Designing a nanobody against a Sporichthya monooxygenase

The target is an antibiotic biosynthesis monooxygenase from Sporichthya, or possibly one domain of it: MLLVARVPGITDPTEFQAEAEAALAALATRPGWVSGRIGRALDDPDCWVLVCEWDDVGSGRRGLTTGAVRIAIMPLMARLPNEPGTFEIVSCA

The starting binder is a nanobody of 122 residues: EVQLQASGGGLVQAGGSLRLSCAASGSFFLVLAFAWYRQSPGKERELVAKSSVRGTSYADSVKGRFTISNDAAKNTVDLQMNSLKPEDTAVYYCNAEYLDFGGPDFDRKEVWGQGTQVTVSS

Predicted starting complex, target first:
């Protein structure tokens, strides 16, 4: 499963990065985690992207809904846009 | 299918205190924010206090007298109301903003609790 979210309008990048890093650290403790990346738009320093990958949809949903993980990720999740953010992986190279 | 259960209202003398409580239950991913609103007869519903991961805010009329507290682990919010005045008489409603995880998307949704009457007598 992929989680992909663009987070525009970040006015305090230090706080955002700390929230995102704490969230990734918590998620990485759960089975089926593959990777997490935090990016910054090349042409908009206030726009960030979060890209997370799990082995499958089940692993991703179980990881996200774990009690202690839910608390740790809440600051980051509160910033996410109201749009499709989770995807099934249909192809890999 | 999130439900909010509010409690703690009643009748109190001016200068007294009450504590309102609200708990979220049902099927949700995360509760992002809790808020308390109030409505007096013939008036619009007004925000009293809001608590989220980004902080708290209060209506000017209650600053220094009311305190909101949020327990993210229990998905509960309390409103401690001190130094109550007759003008605080209203029906108080809890409100939650939450993320649902039913489809492929994280949808932001809002839910309202049933009102609880607070009456402050002189």
């Amino acid at each position: 499963m992929l989680l992909v979210a663009r987070v525009p309008g970040i006015t305090d990048p230090t706080e955002f990065q700390a929230e995102a890093e704490a969230a990734l650290a918590a998620l990485a403790t759960r089975p089926g985690w593959v990777s997490g990346r935090i990016g910054r738009a090349l042409d908009d320093p206030d726009c960030w992207v979060l890209v997370c990958e799990w082995d499958d949809v089940g692993s991703g949903r179980r990881g996200l809904t774990t009690g202690a993980v839910r608390i740790a990720i809440m600051p980051l999740m509160a910033r996410l846009p109201n749009e499709p953010g989770t995807f099934e992986i249909v192809s890999c190279a | 299918e999130v439900q909010l259960q509010a409690s703690g209202g009643g009748l109190v003398q001016a200068g007294g205190s009450l504590r309102l409580s609200c708990a979220a239950s049902g099927s949700f991913f995360l509760v992002l924010a809790f808020a308390w609103y109030r409505q007096s007869p013939g008036k619009e519903r007004e925000l009293v206090a809001k608590s989220s991961v980004r902080g708290t805010s209060y209506a000017d009329s209650v600053k220094g007298r009311f305190t909101i507290s949020n327990d993210a682990a229990k998905n509960t919010v309390d409103l401690q109301m001190n130094s109550l005045k007759p003008e605080d008489t209203a029906v108080y409603y809890c409100n939650a903003e939450y993320l649902d995880f039913g489809g492929p998307d994280f949808d932001r949704k809002e839910v309202w609790g049933q009102g609880t009457q607070v009456t402050v007598s002189s």

The site combines a helical surface, including the target's Arg61, Leu64, Thr65, Arg70, Met74, Met77 and Ala78, with a loop running from Leu80 to Pro84 and a strand carrying Thr86. Each chain is numbered sequentially, without an antibody numbering scheme. All structures and outcomes here come from computation, and none from experiment. Each design is compared with the current lead, initially the starting binder.

How would binding shift if the binder took on serine in place of Phe101 and glutamine in place of Arg108, both in CDR3? It would likely weaken. Phe101 rests on the target's Thr65, while Arg108 hydrogen-bonds to the backbone of the target's Ala78 and Leu80. Both replacements are shorter, but this design cannot be docked reliably, and we cannot tell which is responsible.

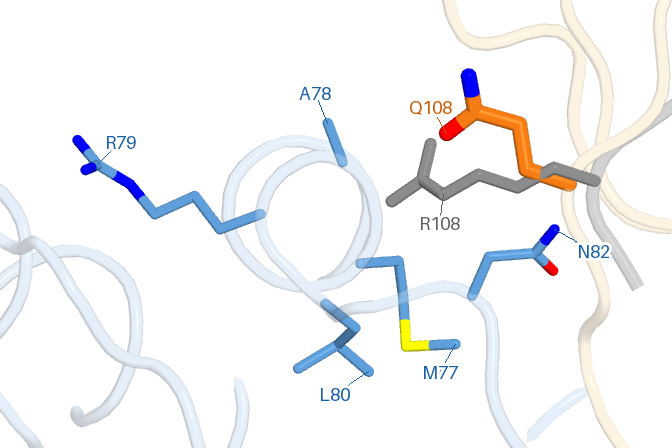
Glutamine in place of Arg108 near the target's Ala78, Leu80 and Asn82, with the old side chain gray, the new one orange and target residues blue. In every panel, a dashed line is a polar contact in that particular model; the discussion ignores those that don't recur across predictions.

Does the version with asparagine in place of Asp105, in CDR3, bind better than the current lead? No, predicted binding is on a par. The aspartate grazes the target's Pro84 and Thr86, and the uncharged asparagine settles against Pro84. In CDR2, the binder's Arg54 gains a salt bridge to the target's Glu19 and a hydrogen bond to its Pro75 backbone, without evident benefit. The lead stays.

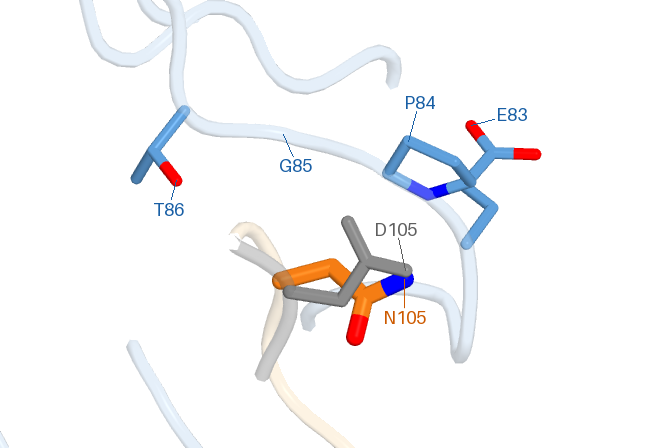
Asparagine in place of Asp105, with the target's Pro84 and Thr86.

Does tryptophan in place of Asp105, together with glycine in place of Arg108, improve binding? No, it is predicted to make binding worse. No dependable binding arrangement emerges. Glycine removes the side chain that reaches the target's backbone, and tryptophan adds bulk beside the target's Pro84, so either could be the cause.

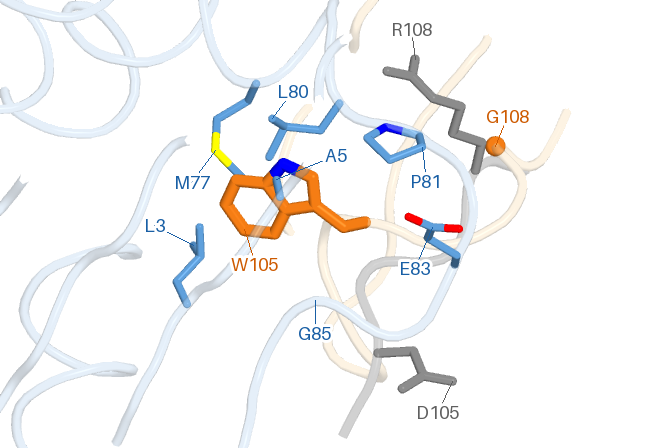
Tryptophan in place of Asp105 and glycine in place of Arg108, laid onto the earlier design's pose near the target's Leu3, Met77 and Leu80.

Is binding impaired by leucine in place of Arg54? Yes, the prediction is that it suffers. In the lead, this arginine only brushes the target's Ala78, which hardly explains why the leucine design finds no convincing position. Perhaps the charge matters, since we have seen it reach the target's Glu19.

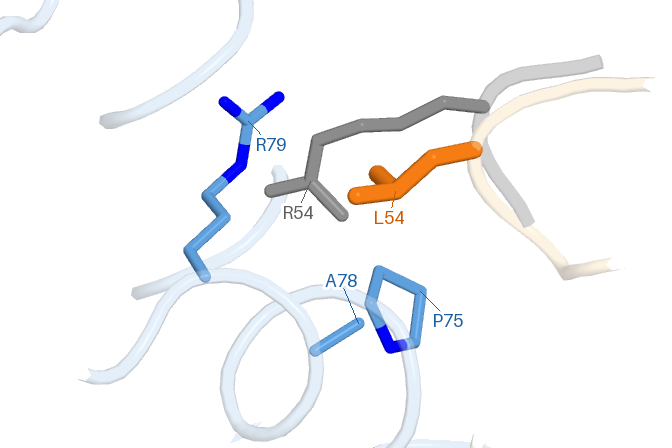
Leucine in place of Arg54, with the target's Pro75, Ala78 and Arg79.

What would happen to binding with glutamine in place of Phe29, in CDR1? It would probably not shift. The phenylalanine makes only glancing contact with the target's Thr65, and glutamine does likewise with Thr65 and Arg70. Apparently little is lost or gained, and the lead stands.

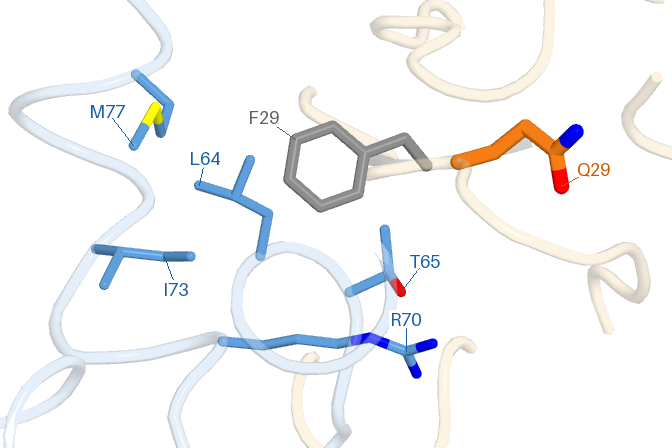
Glutamine in place of Phe29, with the target's Thr65 and Arg70.

Next door, does glutamine in place of Leu30 bind better than the current lead? No, predicted binding declines. Leu30 nestles among the target's Arg70, Ile73, Met74 and Met77, and the glutamine design cannot be placed with confidence. A polar amide is probably a poor match for this largely greasy patch.

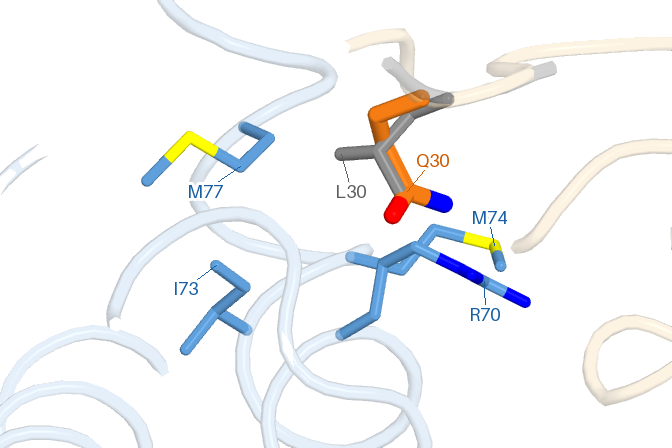
Glutamine in place of Leu30, with the target's Arg70, Ile73, Met74 and Met77.

Does valine in place of Leu32, also in CDR1, improve binding? No, it is predicted to be roughly neutral. Both side chains lie against the target's Ala78, suggesting that a smaller hydrophobic group does the same job. Leucine stays.

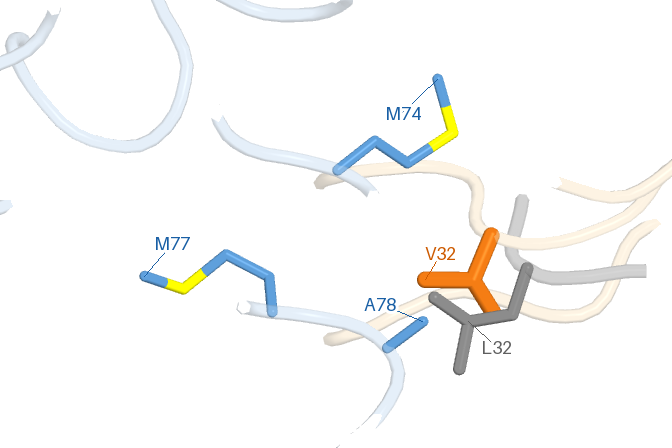
Valine in place of Leu32, with the target's Met74, Met77 and Ala78.

Is binding impaired by tyrosine in place of Phe29 combined with asparagine in place of Asp105? Not at all; predicted binding is enhanced. Where phenylalanine skims the surface, Tyr29 lies against the target's Leu64, Thr65, Arg70 and Met77, hydrogen-bonding to the Leu64 backbone and, through its own backbone, to Arg70. Asn105 touches only lightly, and the binder's Arg54 again finds the target's Glu19. Since asparagine alone is neutral, the tyrosine probably makes the difference, its hydroxyl anchoring the ring. Both substitutions enter the current lead.

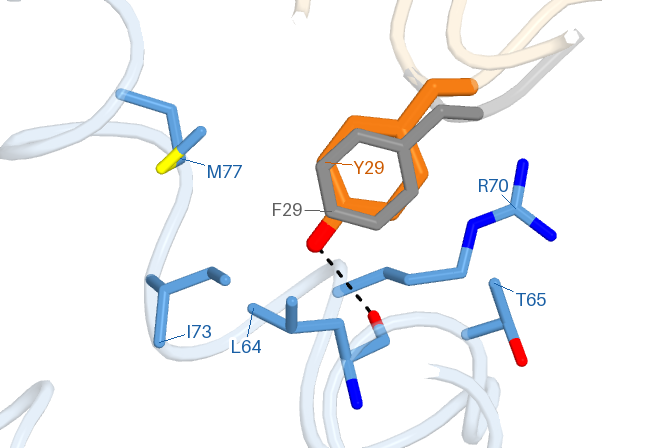
Tyrosine in place of Phe29, with the target's Leu64, Thr65, Arg70 and Met77.

How would binding shift with threonine in place of Pro104, in CDR3? It would probably strengthen. The backbone hydrogen bond at this position switches from the target's Thr86 to its Arg61, while the binder's Asn105 and Phe106 engage Thr86. Removing proline's rigid ring may let the loop settle against both. Threonine is carried forward.

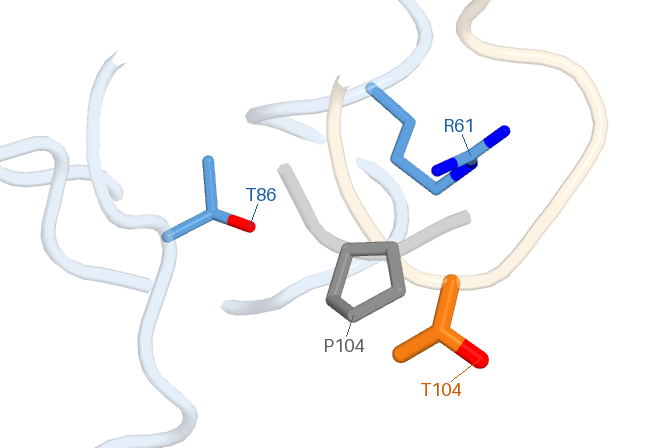
Threonine in place of Pro104, with the target's Arg61 and Thr86.

Compared with this lead, does leucine in place of Gly103 improve matters? No, computed binding declines. Position 103 keeps its backbone hydrogen bond to the target's Arg61, while a similar bond passes from the binder's Phe101 to Gly102. These contacts leave the decline unexplained, though the loop may need glycine's flexibility here.

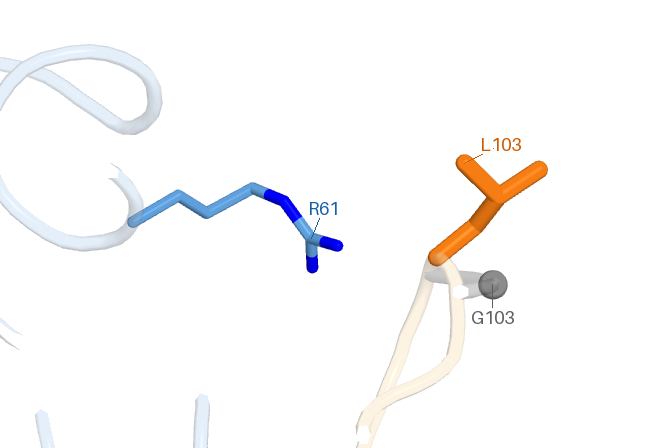
Leucine in place of Gly103, with the target's Arg61.

Does tyrosine in place of Phe101 improve binding? No, it comes out roughly neutral in the prediction. Either ring covers the target's Leu64 and Thr65, but tyrosine gives up the contacts with Arg61. The binder's Asn105 gains contacts along the target's Pro84 and Gly85 as Phe106 loses its hold nearby. The hydroxyl seems to offer no net advantage, so phenylalanine remains.

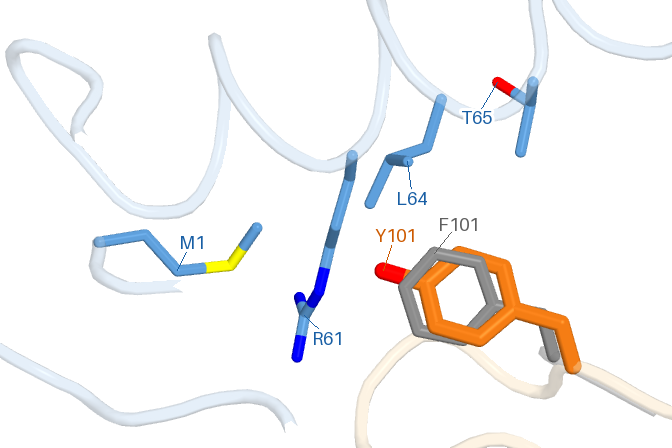
Tyrosine in place of Phe101, with the target's Arg61, Leu64 and Thr65.

Is binding impaired by histidine in place of Tyr29? Yes, it is predicted to be impaired. Tyrosine's hydrogen bonds to the target's Leu64 and Arg70 disappear, histidine only skims Thr65, and the binder shifts position. The smaller ring probably cannot span the distance that tyrosine covers.

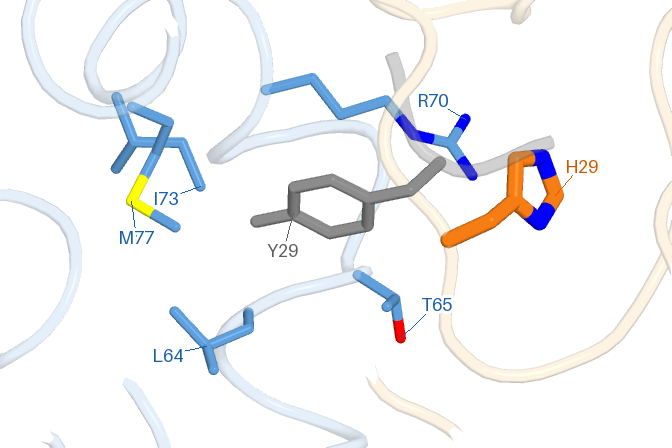
Histidine in place of Tyr29, with the target's Leu64, Thr65 and Arg70.

How would binding respond to proline in place of Leu30 and tyrosine in place of Arg108? It would likely weaken a great deal. The lead uses Leu30 against the target's Arg70, Met74 and Met77, and Arg108 to bond with the target's Leu80 backbone. With both replaced, no credible docking emerges. Proline may distort CDR1 and tyrosine may fail to mimic arginine, but their effects cannot be separated.

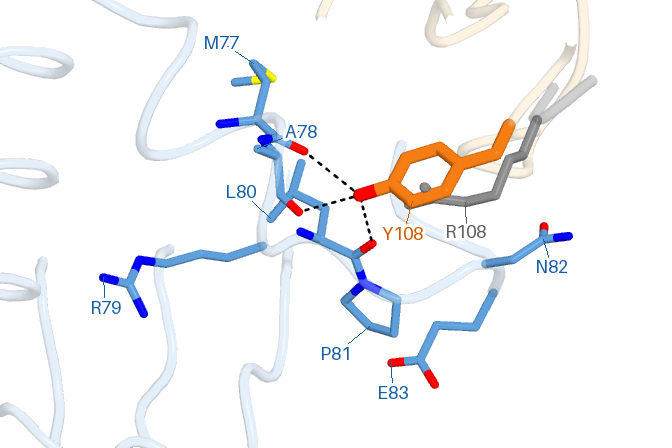
Tyrosine in place of Arg108, with the target's Ala78, Leu80 and Asn82.

Does the version with tryptophan in place of Leu99, in CDR3, bind better than the current lead? Yes, predicted binding improves. Leucine reaches only the target's Met77, whereas tryptophan also spreads over Leu80, Pro81 and Asn82 and hydrogen-bonds to the Met77 backbone. The binder's Asp107 gains a hydrogen bond to Asn82 too. A broad ring with its own hydrogen-bond donor seems well suited to this junction of helix and loop, and it joins the lead.

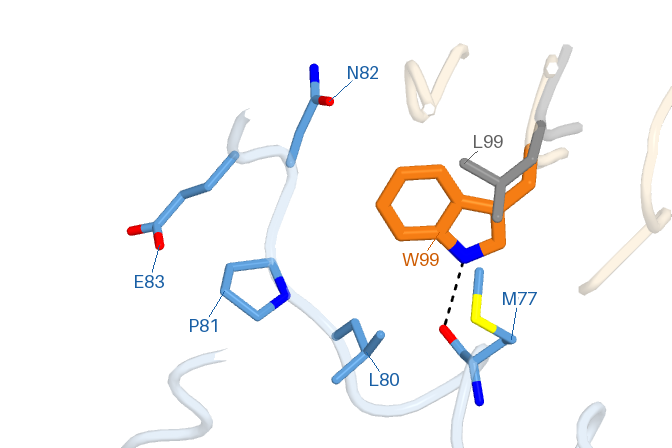
Tryptophan in place of Leu99, with the target's Met77, Leu80, Pro81 and Asn82.

Does tyrosine in place of Trp99 improve binding? No, it is predicted to make binding far worse. Tyrosine keeps the packing and hydrogen bond at the target's Met77 but leaves Leu80, Pro81 and Asn82, and the binder's Phe101 loses the target's Arg61 and Leu64. Evidently the hydrogen bond is not enough, and tryptophan's breadth probably counts.

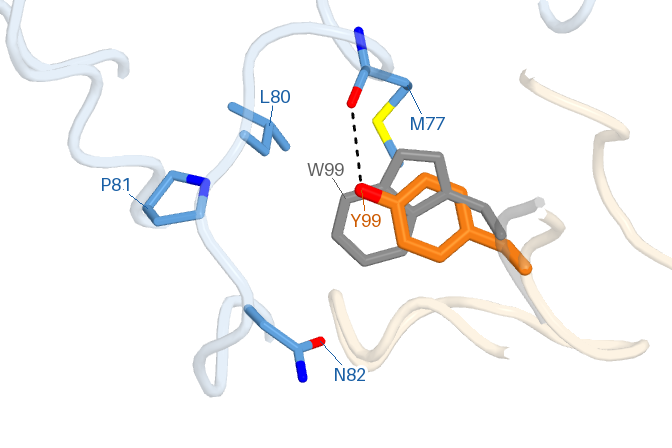
Tyrosine in place of Trp99, with the target's Met77, Leu80, Pro81 and Asn82.

Is binding impaired by threonine in place of Asp107, in CDR3? Yes, modelled binding is weaker. Aspartate hydrogen-bonds to the target's Asn82, while threonine merely leans on Glu83. The carboxylate is likely the better partner for the asparagine's amide.

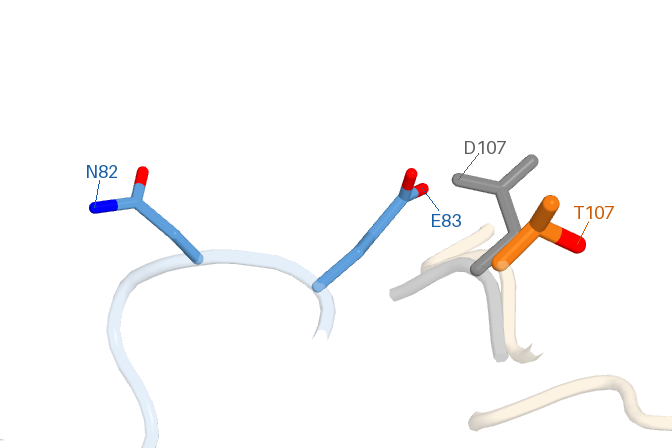
Threonine in place of Asp107, with the target's Asn82 and Glu83.

How would binding shift with tyrosine in place of Phe28, in CDR1? It would probably strengthen. Phenylalanine scarcely reaches the target's Arg70, but tyrosine lies against Arg61, Arg62 and Thr65, where a ring with a polar tip may be more comfortable. The binder's Leu30 and Leu32 gain contacts, and its framework Ala73 bonds to the target's Arg70, while Tyr29 lets go of Leu64 and Thr65. The gain may therefore reflect a resettling of CDR1. This design becomes the current lead.

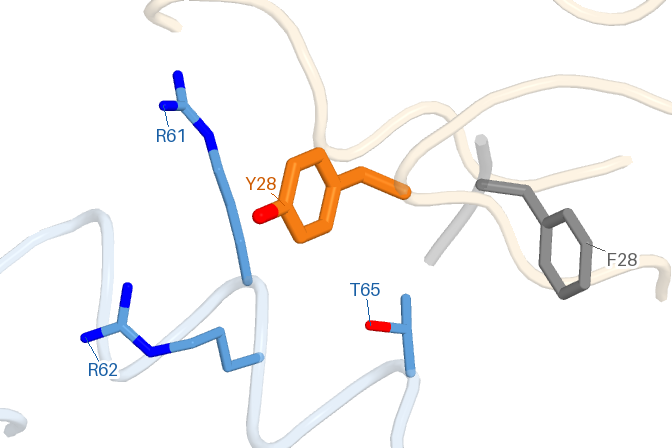
Tyrosine in place of Phe28, with the old binder laid onto the new pose beside the target's Arg61, Arg62 and Thr65.

Against this lead, does valine in place of Trp99 bind better? No, predicted binding declines sharply. Tryptophan here covers the target's Met77, Leu80, Pro81 and Pro84, while valine makes no lasting contact. The binder's Arg54 also loses its salt bridge, and its Ala73 and Asn105 lose their hydrogen bonds, suggesting that the large ring steadies the wider interface.

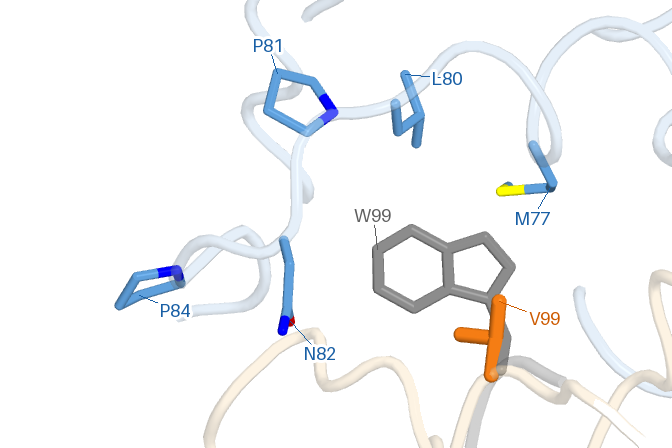
Valine in place of Trp99, with the target's Met77, Leu80, Pro81 and Pro84.

Does serine in place of Gly102, in CDR3, improve binding? No, the computed effect is roughly neutral. Both residues hydrogen-bond to the target's Arg61 through their backbone, so a small side chain seems to be tolerated without helping. Glycine stays.

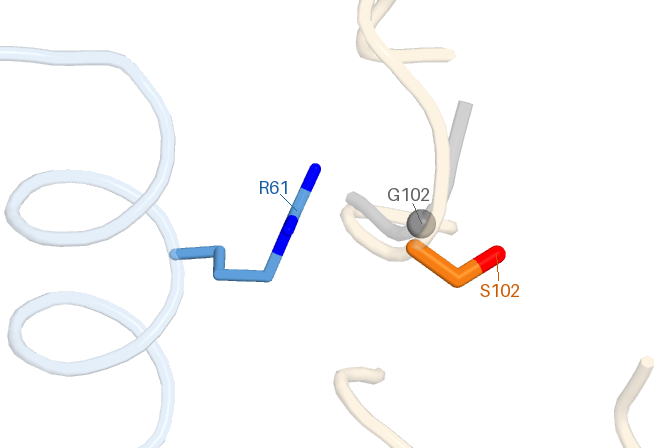
Serine in place of Gly102, with the target's Arg61.

The best design overall carries Tyr28, Tyr29, Trp99, Thr104 and Asn105. It is predicted to bind far better than the starting nanobody, with a confidently modelled interface. Its sequence is: EVQLQASGGGLVQAGGSLRLSCAASGSYYLVLAFAWYRQSPGKERELVAKSSVRGTSYADSVKGRFTISNDAAKNTVDLQMNSLKPEDTAVYYCNAEYWDFGGTNFDRKEVWGQGTQVTVSS

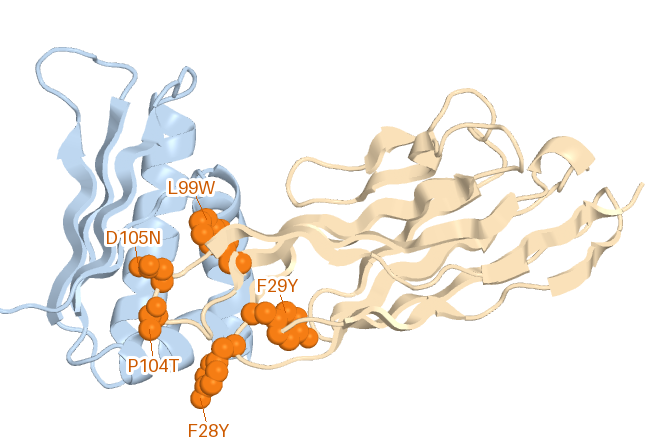
The whole final complex, with the target pale blue, the binder pale orange and side chains that differ from the start as orange spheres.

So what does this target want from a binder? The predictions favor tryptophan at binder position 99, covering the target's Met77 and the loop beyond it. In CDR1 they favor tyrosine at 28 against the target's Arg61, Arg62 and Thr65, leucine at 30 on the patch around Met74, and leucine or valine at 32 over Ala78. Tyrosine is also preferred at 29, although its direct contacts fade once Tyr28 arrives.

In CDR3 they favor an aromatic ring at 101 over the target's Leu64 and Thr65, glycine or serine at 102 and glycine at 103 for backbone bonds to Arg61, and threonine over proline at 104. Among the polar contacts, the binder's Arg54 pairs with the target's Glu19, Asp107 with Asn82, and Asn105 with Thr86, though asparagine shows no benefit alone. Arg108, bonded to the backbone of the target's Ala78 and Leu80, looks worth keeping, but it is only ever replaced alongside another residue.

The predictions argue against smaller side chains at 99, a polar residue at 30, histidine at 29, bulk at 103, and giving up the charged side chains at 54 and 107.